# Designing a nanobody against a RelE/StbE family toxin

The target was a bacterial addiction module toxin of the RelE/StbE family.

Target sequence: MLKPIHLRLFEKEVVKAKKRGKDIEKLKEVMKLLTLDGPLPPKNRNHKLKGDYVGYWECHIEPDWLLVYKKTETEIIFARTGSHSDLF

Starting nanobody, numbered sequentially along the chain: QVQLVESGGGLVQAGDSLRLSCAASGRSSSDYSMGWFRQALGKEREFVAVIAFSGLFSYYTDSVKGRFTISRDNAKNTVYLQMNSLKPEDTAVYYCARIVDDYFTARFDASAYSYWGQGTQVTVSS

Computed backbone of the complex, before any changes:
């Protein structure tokens, strides 16, 4: 089980998602799977990011609701969440 | 300056409930993750629970999961620990504490917290 870390910006973006009517339990389910260091289902379209986010991964909670994270051997860092246009 | 003041401790019987409060004073107290630790006589301080400054994420030590609930009211700058189904092994001085880091995490040792309250005694008799 990886040690979960939530960046401050991630926490603010979760609050924004909740205010916009998103179901935070969907996000928590994906975060739980990632924290247990298990594979994500294909529907989450998990993949590596490039450029300024080298070393980070992106997956989809919904088609236009992204979760950006980074794993180490012991930790999982939840960095960003939101729509594609809000993040990129 | 940040000051943390715990309240709500007391003597109860096994199976009872208590609600602890941690009132914070000072600027930007809502910007910090907050936690509860406890220290039984002759033991080191141990992590109990932590809540993100957003109030949306919390983590617990395994021995209290399902019985304790951490929550916060940022308008009142107060964090709560609702303790249900209390057991004699929950007997300890309970401390609230504040993380100053730019991130939230579970399973912090006490060295990751920079501000501490004075503690409130919880005693659970069988």
């Amino acid at each position: 089980m990886l040690k979960p870390i939530h960046l401050r910006l991630f926490e603010k973006e979760v609050v924004k998602a909740k205010k916009r009517g998103k179901d935070i339990e969907k996000l928590k389910e994906v975060m739980k799977l990632l924290t247990l260091d298990g594979p994500l289902p294909p529907k989450n379209r998990n993949h590596k990011l490039k450029g300024d986010y080298v070393g980070y991964w992106e997956c989809h909670i919904e088609p236009d609701w992204l979760l950006v994270y980074k794993k180490t051997e012991t930790e999982i860092i939840f960095a960003r969440t939101g729509s594609h246009s809000d993040l990129f | 300056q940040v000051q943390l003041v715990e309240s709500g401790g007391g003597l109860v019987q096994a199976g009872d409930s208590l609600r602890l409060s941690c009132a914070a004073s000072g600027r930007s107290s809502s910007d910090y993750s907050m936690g509860w630790f406890r220290q039984a006589l002759g033991k080191e301080r141990e992590f109990v629970a932590v809540i993100a400054f957003s109030g949306l994420f919390s983590y617990y030590t395994d021995s209290v999961k399902g019985r304790f609930t951490i929550s916060r009211d940022n308008a009142k700058n107060t964090v709560y620990l609702q303790m249900n189904s209390l057991k004699p092994e929950d007997t300890a001085v309970y401390y609230c504490a504040r993380i100053v880091d730019d991130y939230f995490t579970a399973r912090f040792d006490a060295s990751a917290y920079s501000y501490w309250g004075q503690g409130t005694q919880v005693t659970v008799s069988s």

All structures and binding effects described here were computed, and none was measured.

## The binder loops and the target's N-terminal strand

The first variant made two mutations in CDR3, T105G+F108S. T105 had rested against target K3 and I5 and hydrogen-bonded to the backbone of P4, while F108 lay against K3. The variant came out far ahead of the starting nanobody in the prediction and became the working design. G105 and its neighbour A106 now formed backbone-to-backbone hydrogen bonds with target H6, A106 also bonded to E11, and binder Y32 met target R8. Smaller side chains may have let the loop settle along the target strand, though neither mutation was tested alone.

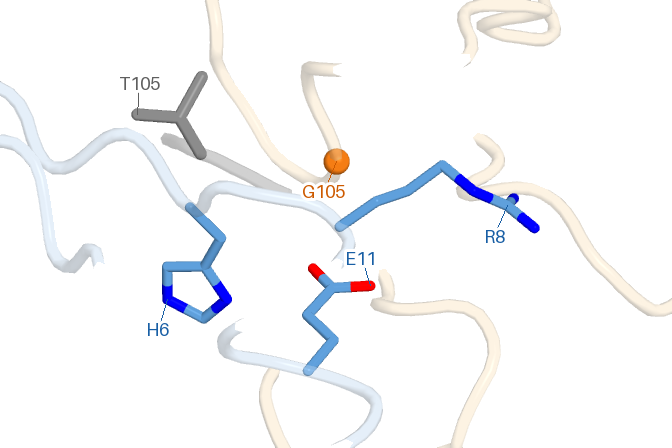
T105G near target H6, R8 and E11, with the old binder overlaid on the new pose (old side chain gray, new orange, target blue). In every panel, a dashed line is a polar contact in that particular model; a bond that most other predictions lack is treated as absent in the text.

A52S+L56I+A106L changed both CDR2 and CDR3. A52 had only grazed target E11, L56 touched K18 and bonded through its backbone to K28, and A106 engaged H6 and E11. This variant scored above the working design and replaced it. I56 kept the K28 bond and lay against target V14, binder F53 reached V15, and L106 held on to H6 but not E11. Better nonpolar contact with the helix's two valines plausibly helped.

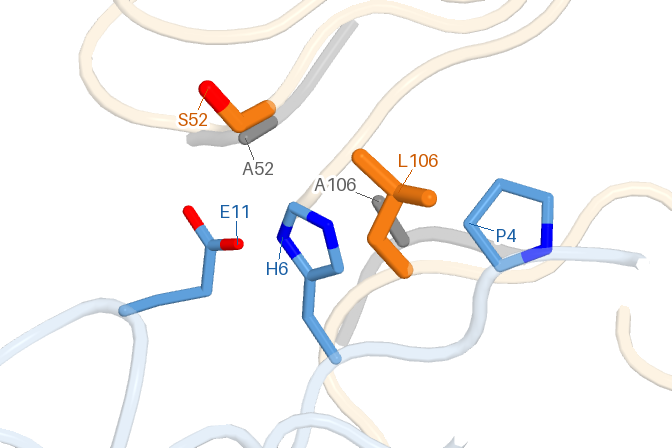
A106L and A52S beside target P4, H6 and E11.

In S54L+Y103F, the old S54 had brushed target E11 and V15, while Y103 lay against L7 and paired its backbone with R8. The prediction put this variant behind the working design. L54 gained contact with target V15, and F103 did what the tyrosine had done, so the contacts did not explain the loss.

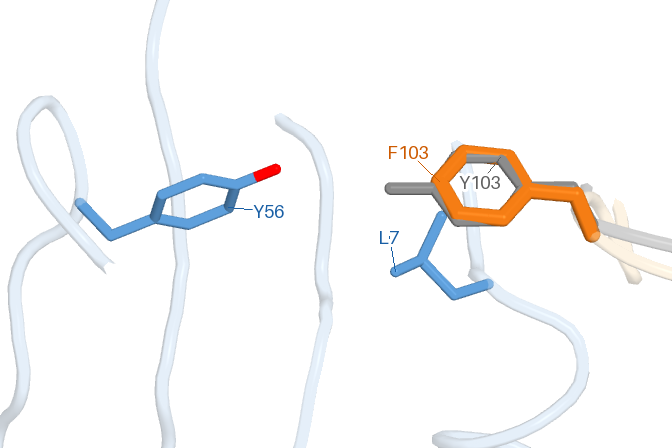
Y103F beside target L7 and Y56.

Next came Y59P+L106F. Y59 in CDR2 had covered target P4 and H6 and hydrogen-bonded to H6, which L106 also held. The variant scored far below the working design. F106 spread over target P4, I5 and H6, but P59 made no lasting contact. Proline lacks the ring and hydroxyl suited to a histidine partner, and it restricts the backbone, so it was the likelier culprit.

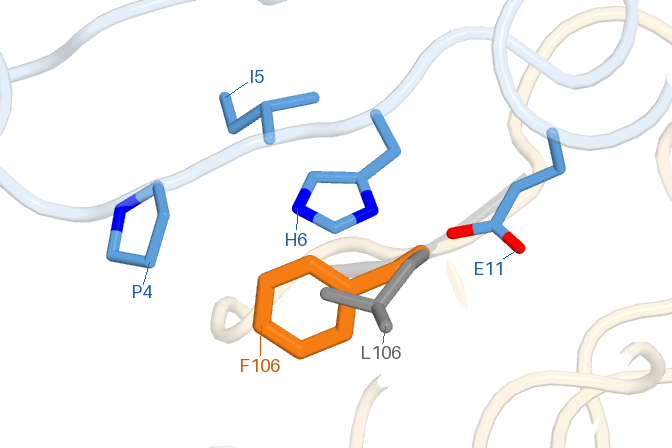
L106F among target P4, I5, H6 and E11.

L106A+R107V shortened two adjacent CDR3 side chains, which had touched target H6 and I5 respectively. It came out behind in the prediction. The backbone of A106 paired with target P4 instead of H6, and V107 did not hold the target. Alanine at 106 had paired with H6 in the first variant, so this slip probably depended on the accompanying changes, perhaps the loss of arginine's long stem against I5.

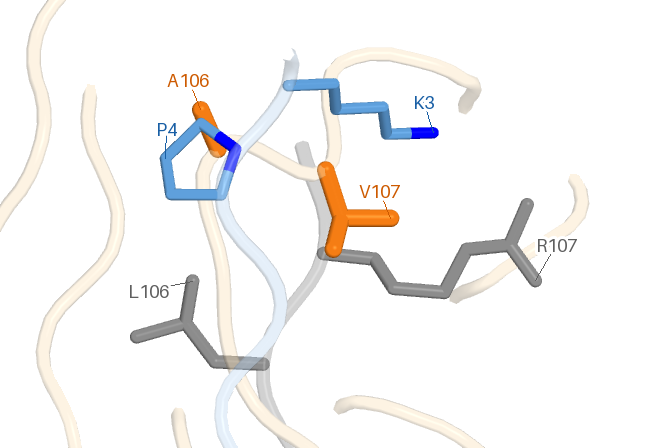
L106A and R107V near target K3 and P4, with the old binder overlaid on the new pose.

Y32H+Y103W+L106H altered three residues along the same stretch: Y32 in CDR1 had leaned on target R8, Y103 on L7, and L106 on H6. This combination fell far behind in the prediction. H32 let go of R8, W103 moved to I5, and H106 paired with P4. Binder D102 and F104 took over the backbone bonds to R8 and H6, and F104 left I5 and L7. The loop had apparently slid along the strand into a less favorable register.

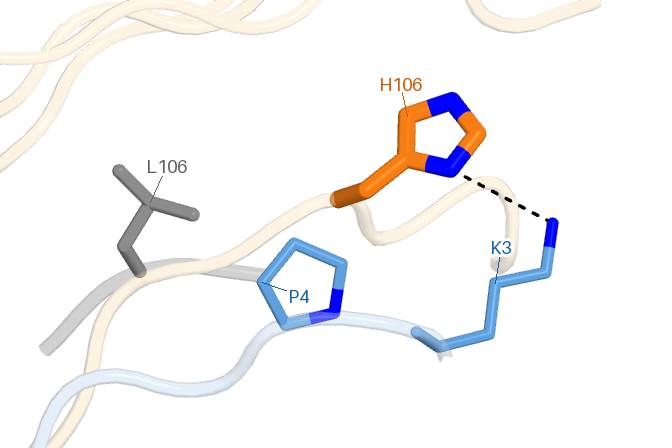
L106H near target K3 and P4, with the old binder overlaid on the new pose.

## Around target R8 and H6

S33A+Y103E combined a CDR1 position that had no lasting target contact with the tyrosine that touched target L7 and bonded to the R8 backbone. The variant scored above the working design, and both mutations were carried forward. E103 kept the backbone bond but gave up L7, and A33 stayed out of the interface. No new contact explained the gain. A negative charge may suit this lysine- and arginine-rich region, or alanine may have steadied CDR1.

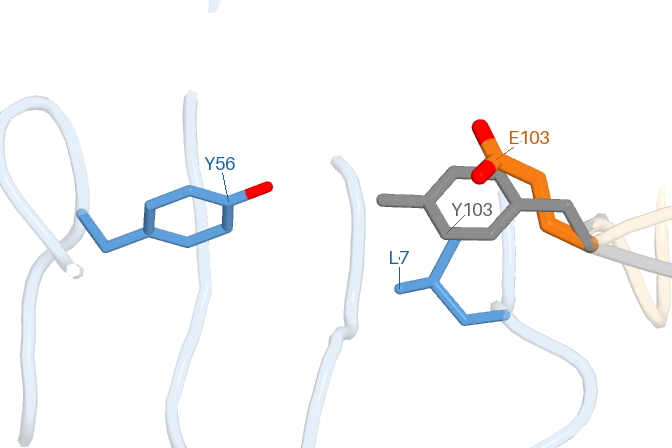
Y103E beside target L7 and Y56.

F57Y+L106W enlarged two residues bordering target H6. L106 had lain against that histidine, and F57 in CDR2 had nestled among H6, F10, V14, K28 and M31. The result was far below the working design in the prediction. Y57 lost target F10, W106 extended to P4, and binder Y59 lost both its contact and its hydrogen bond with H6. Tryptophan may have crowded Y59, and the added hydroxyl at 57 may have fitted poorly in a largely nonpolar site.

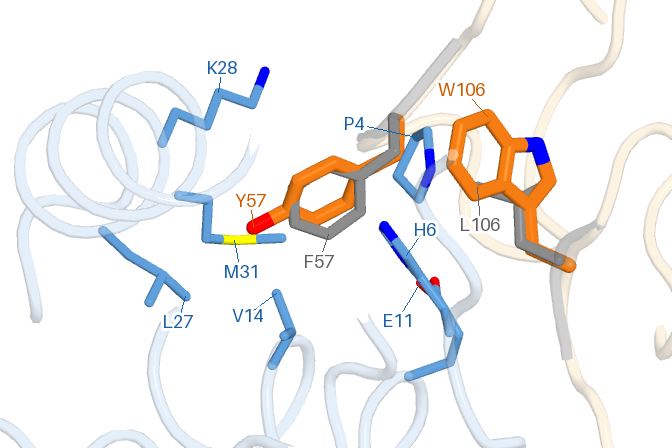
F57Y and L106W with target P4, H6, E11, V14, L27, K28 and M31.

Y32I+E103S+L106V replaced the ring against target R8 and two residues whose backbones paired with R8 and H6. This variant came out far behind in the prediction. Both backbone pairings survived, but I32 did not hold R8, and binder F53 lost target E11 and V15. Keeping the strand bonds was evidently not enough, and the lost side-chain contacts or the lost charge could have accounted for the drop.

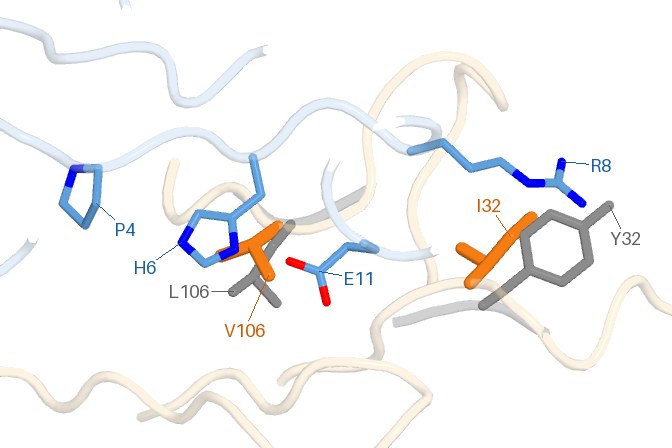
L106V and Y32I with target P4, H6, R8 and E11.

Both residues changed in Y59R+G105N had hydrogen-bonded to target H6, with Y59 also covering P4. The pair scored far below the working design. R59 only skimmed P4, N105 lay against I5 without the H6 bond, and binder L106 lost its backbone bond as well. Binder Y32 and F53 also parted from R8 and V15. Losing so much of the network around H6 was the probable cause.

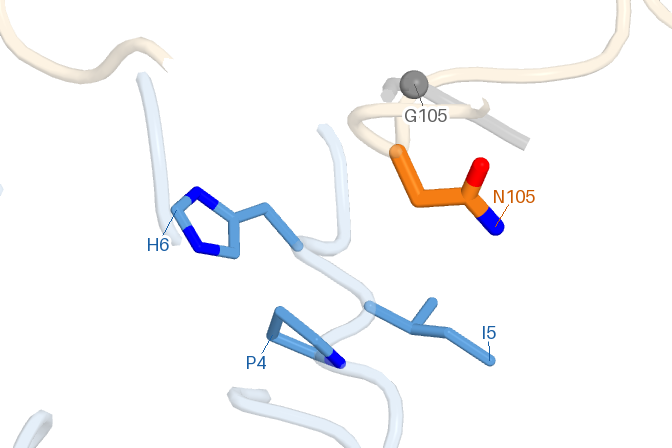
G105N near target P4, I5 and H6, with the old binder overlaid on the new pose.

## CDR2 and the target's helical face

F57S+R107S put serine in place of both the ring set between the target's strand and helices and the arginine lying on target I5. The prediction placed it far behind the working design. S57 scarcely reached H6 and M31, S107 only brushed P4, and binder I56 lost its bond to K28. Binder F53 and S54 gained hydrogen bonds to target E11, but these apparently could not make up for the lost nonpolar contact.

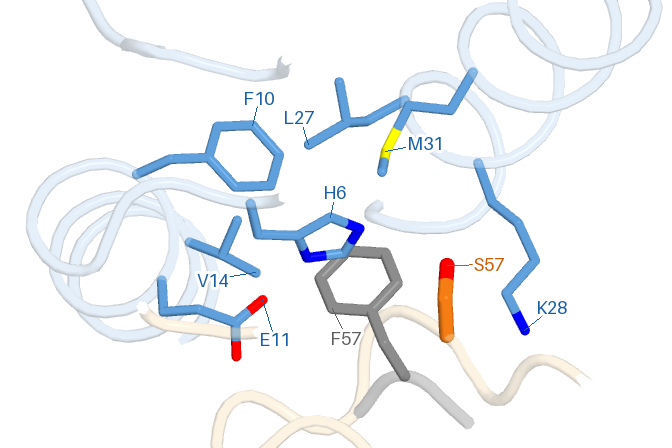
F57S with target H6, F10, E11, V14, L27, K28 and M31.

F57S+D101S paired the same change at 57 with the replacement of a CDR3 aspartate that had only grazed target R8. It too scored far below the working design. S57 hydrogen-bonded to H6, and the same E11 bonds appeared, but the K28 bond was lost, as was a salt bridge from binder D109 to target K3. Two similar results with different partners pointed to F57S as the main cause.

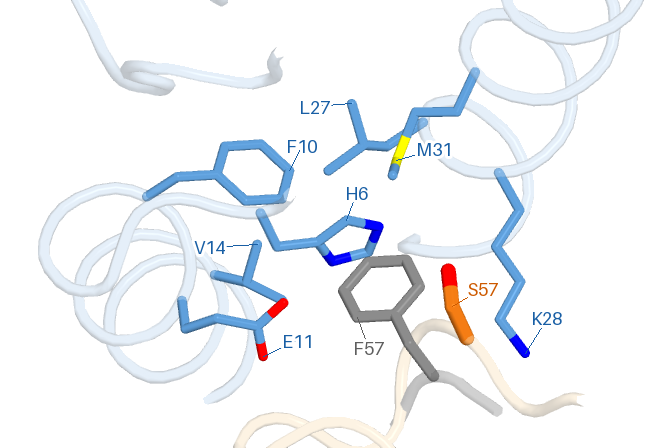
F57S amid target H6, F10, E11, V14, L27, K28 and M31.

In D31Q+L106N+R107K, the original residues had bonded through the backbone to target R8, paired with H6, and touched I5, respectively. The variant came out behind in the prediction. Q31 kept its bond, but N106 shifted to P4, K107 lost its hold, and binder E103 no longer paired with R8. Binder I56 gained target V15 and K18 on the helix, which seemingly did not offset the loosening of CDR3.

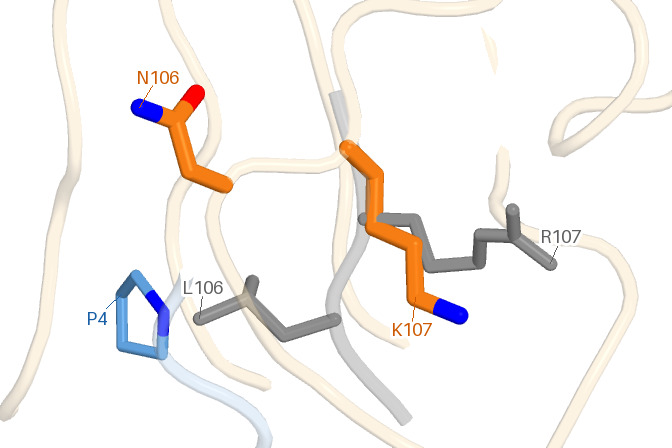
L106N and R107K near target P4, with the old binder overlaid on the new pose.

F57S+Y59Q+R107F replaced both CDR2 rings that met target H6, along with the arginine against I5. It scored far below the working design. The modelled complex was too uncertain for its contacts to be interpreted, though removing two aromatic anchors at once would be expected to weaken binding.

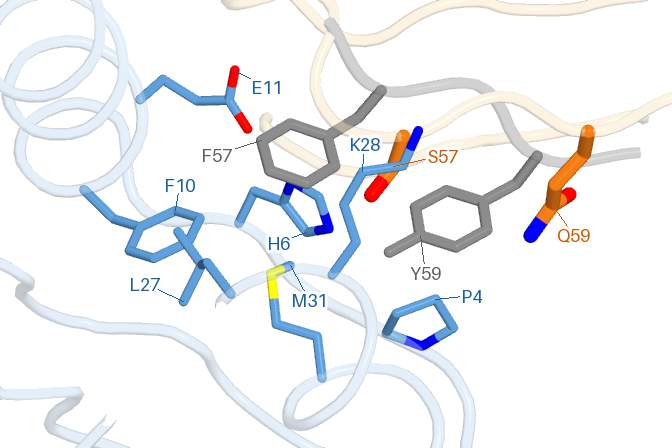
F57S and Y59Q with target P4, H6, F10, E11, L27, K28 and M31.

S52A+F57L restored the starting alanine where serine had grazed target E11, and put an aliphatic side chain in the site F57 had occupied between strand and helices. This variant landed behind the working design in the prediction. A52 touched E11, and L57 kept H6, V14, K28 and M31 but missed F10. Binder I56 gained V15 and K18 while losing its K28 bond. Leucine probably filled the site better than serine, but less well than phenylalanine.

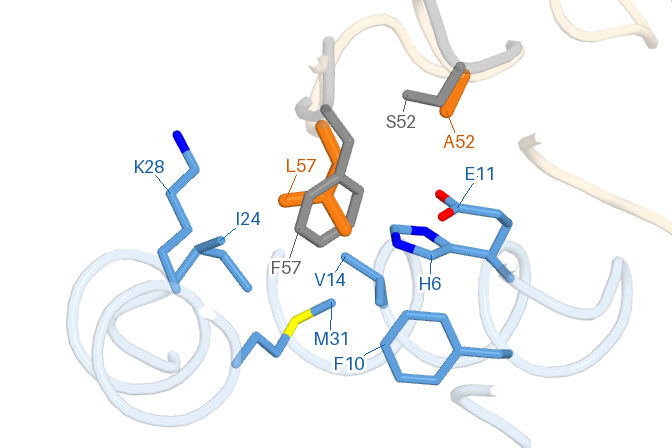
F57L and S52A with target H6, F10, E11, V14, I24, K28 and M31.

F57L+E103R combined that leucine with a charge reversal at the residue paired with the backbone of target R8. It came out far behind in the prediction. L57 reached all of phenylalanine's partners this time and R103 kept the backbone bond, although binder D109 lost its salt bridge to K3. The larger drop suggested that a positive charge near R8 was unfavorable, but E103R was not tested alone.

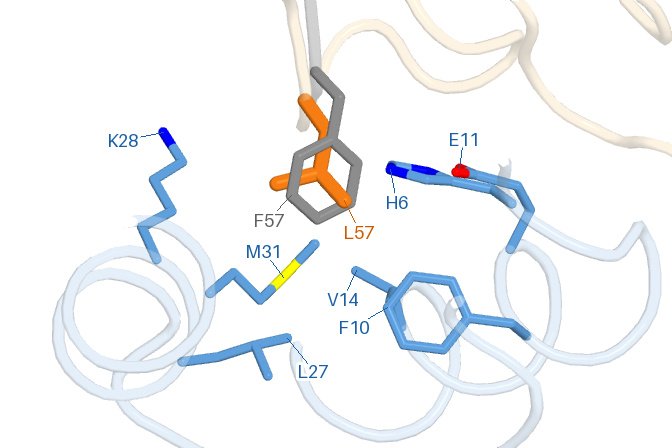
F57L with target H6, F10, E11, V14, L27, K28 and M31.

## CDR3 beside target R8

D102Y+G105H added two rings to CDR3, where D102 had lightly touched target R8 and G105 had paired with the H6 backbone. The variant scored below the working design. H105 kept the H6 bond, hydrogen-bonded to R8 and touched E11, while Y102 remained peripheral and binder Y32 lost R8. Histidine may have competed with Y32 for the arginine, and removing a nearby negative charge may have added to the cost.

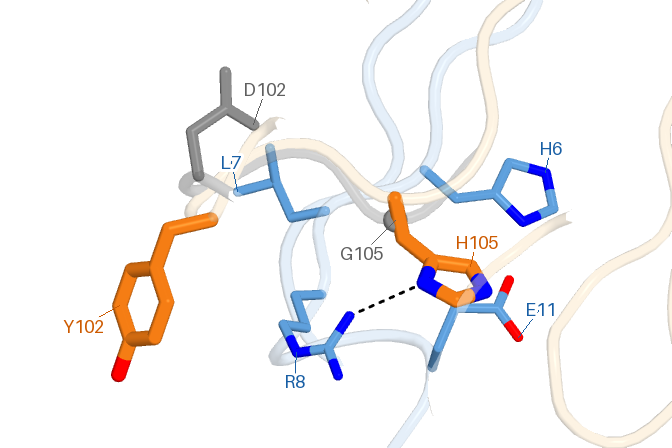
G105H and D102Y with target H6, L7, R8 and E11.

## The interface as a whole

The best design carried S33A+A52S+L56I+Y103E+T105G+A106L+F108S. It came out far ahead of the starting nanobody in the prediction, with a confidently modelled interface.

Final sequence: QVQLVESGGGLVQAGDSLRLSCAASGRSSSDYAMGWFRQALGKEREFVAVISFSGIFSYYTDSVKGRFTISRDNAKNTVYLQMNSLKPEDTAVYYCARIVDDEFGLRSDASAYSYWGQGTQVTVSS

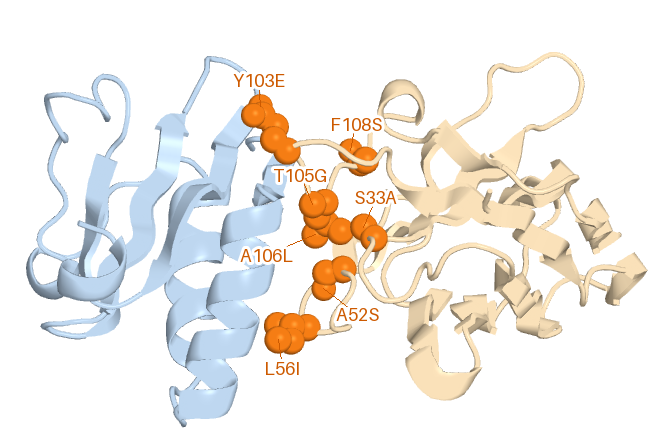
The final complex, with the target pale blue, the binder pale orange and the side chains that differ from the start as orange spheres.

Because the mutations came in groups, the preferences at single positions remained inferences. Along the target strand, the predictions favored a CDR3 whose backbone paired with R8 at position 103 and with H6 at 105 and 106. The preferred side chains were acidic at 103, glycine at 105 and a medium-sized nonpolar leucine at 106. Binder F104 and R107 covered target I5, and F104 also covered L7. Binder D109 bridged to target K3, though it sat near the like-charged E75.

In CDR2, the predictions favored phenylalanine at 57 for the site formed by target H6, F10, V14, K28 and M31, and tyrosine at 59 to cover P4 and hydrogen-bond to H6. Nonpolar F53 and I56 covered target V15 and V14, while in CDR1 the Y32 ring and the D31 backbone held R8.

The predictions disfavored variants with a small polar residue at 57, replacements for Y32, Y59 or R107, a ring at 106, a positive charge at 103, or a CDR3 shifted along the strand. Extra hydrogen bonds to target E11 did not compensate for losing the aromatic anchor at 57.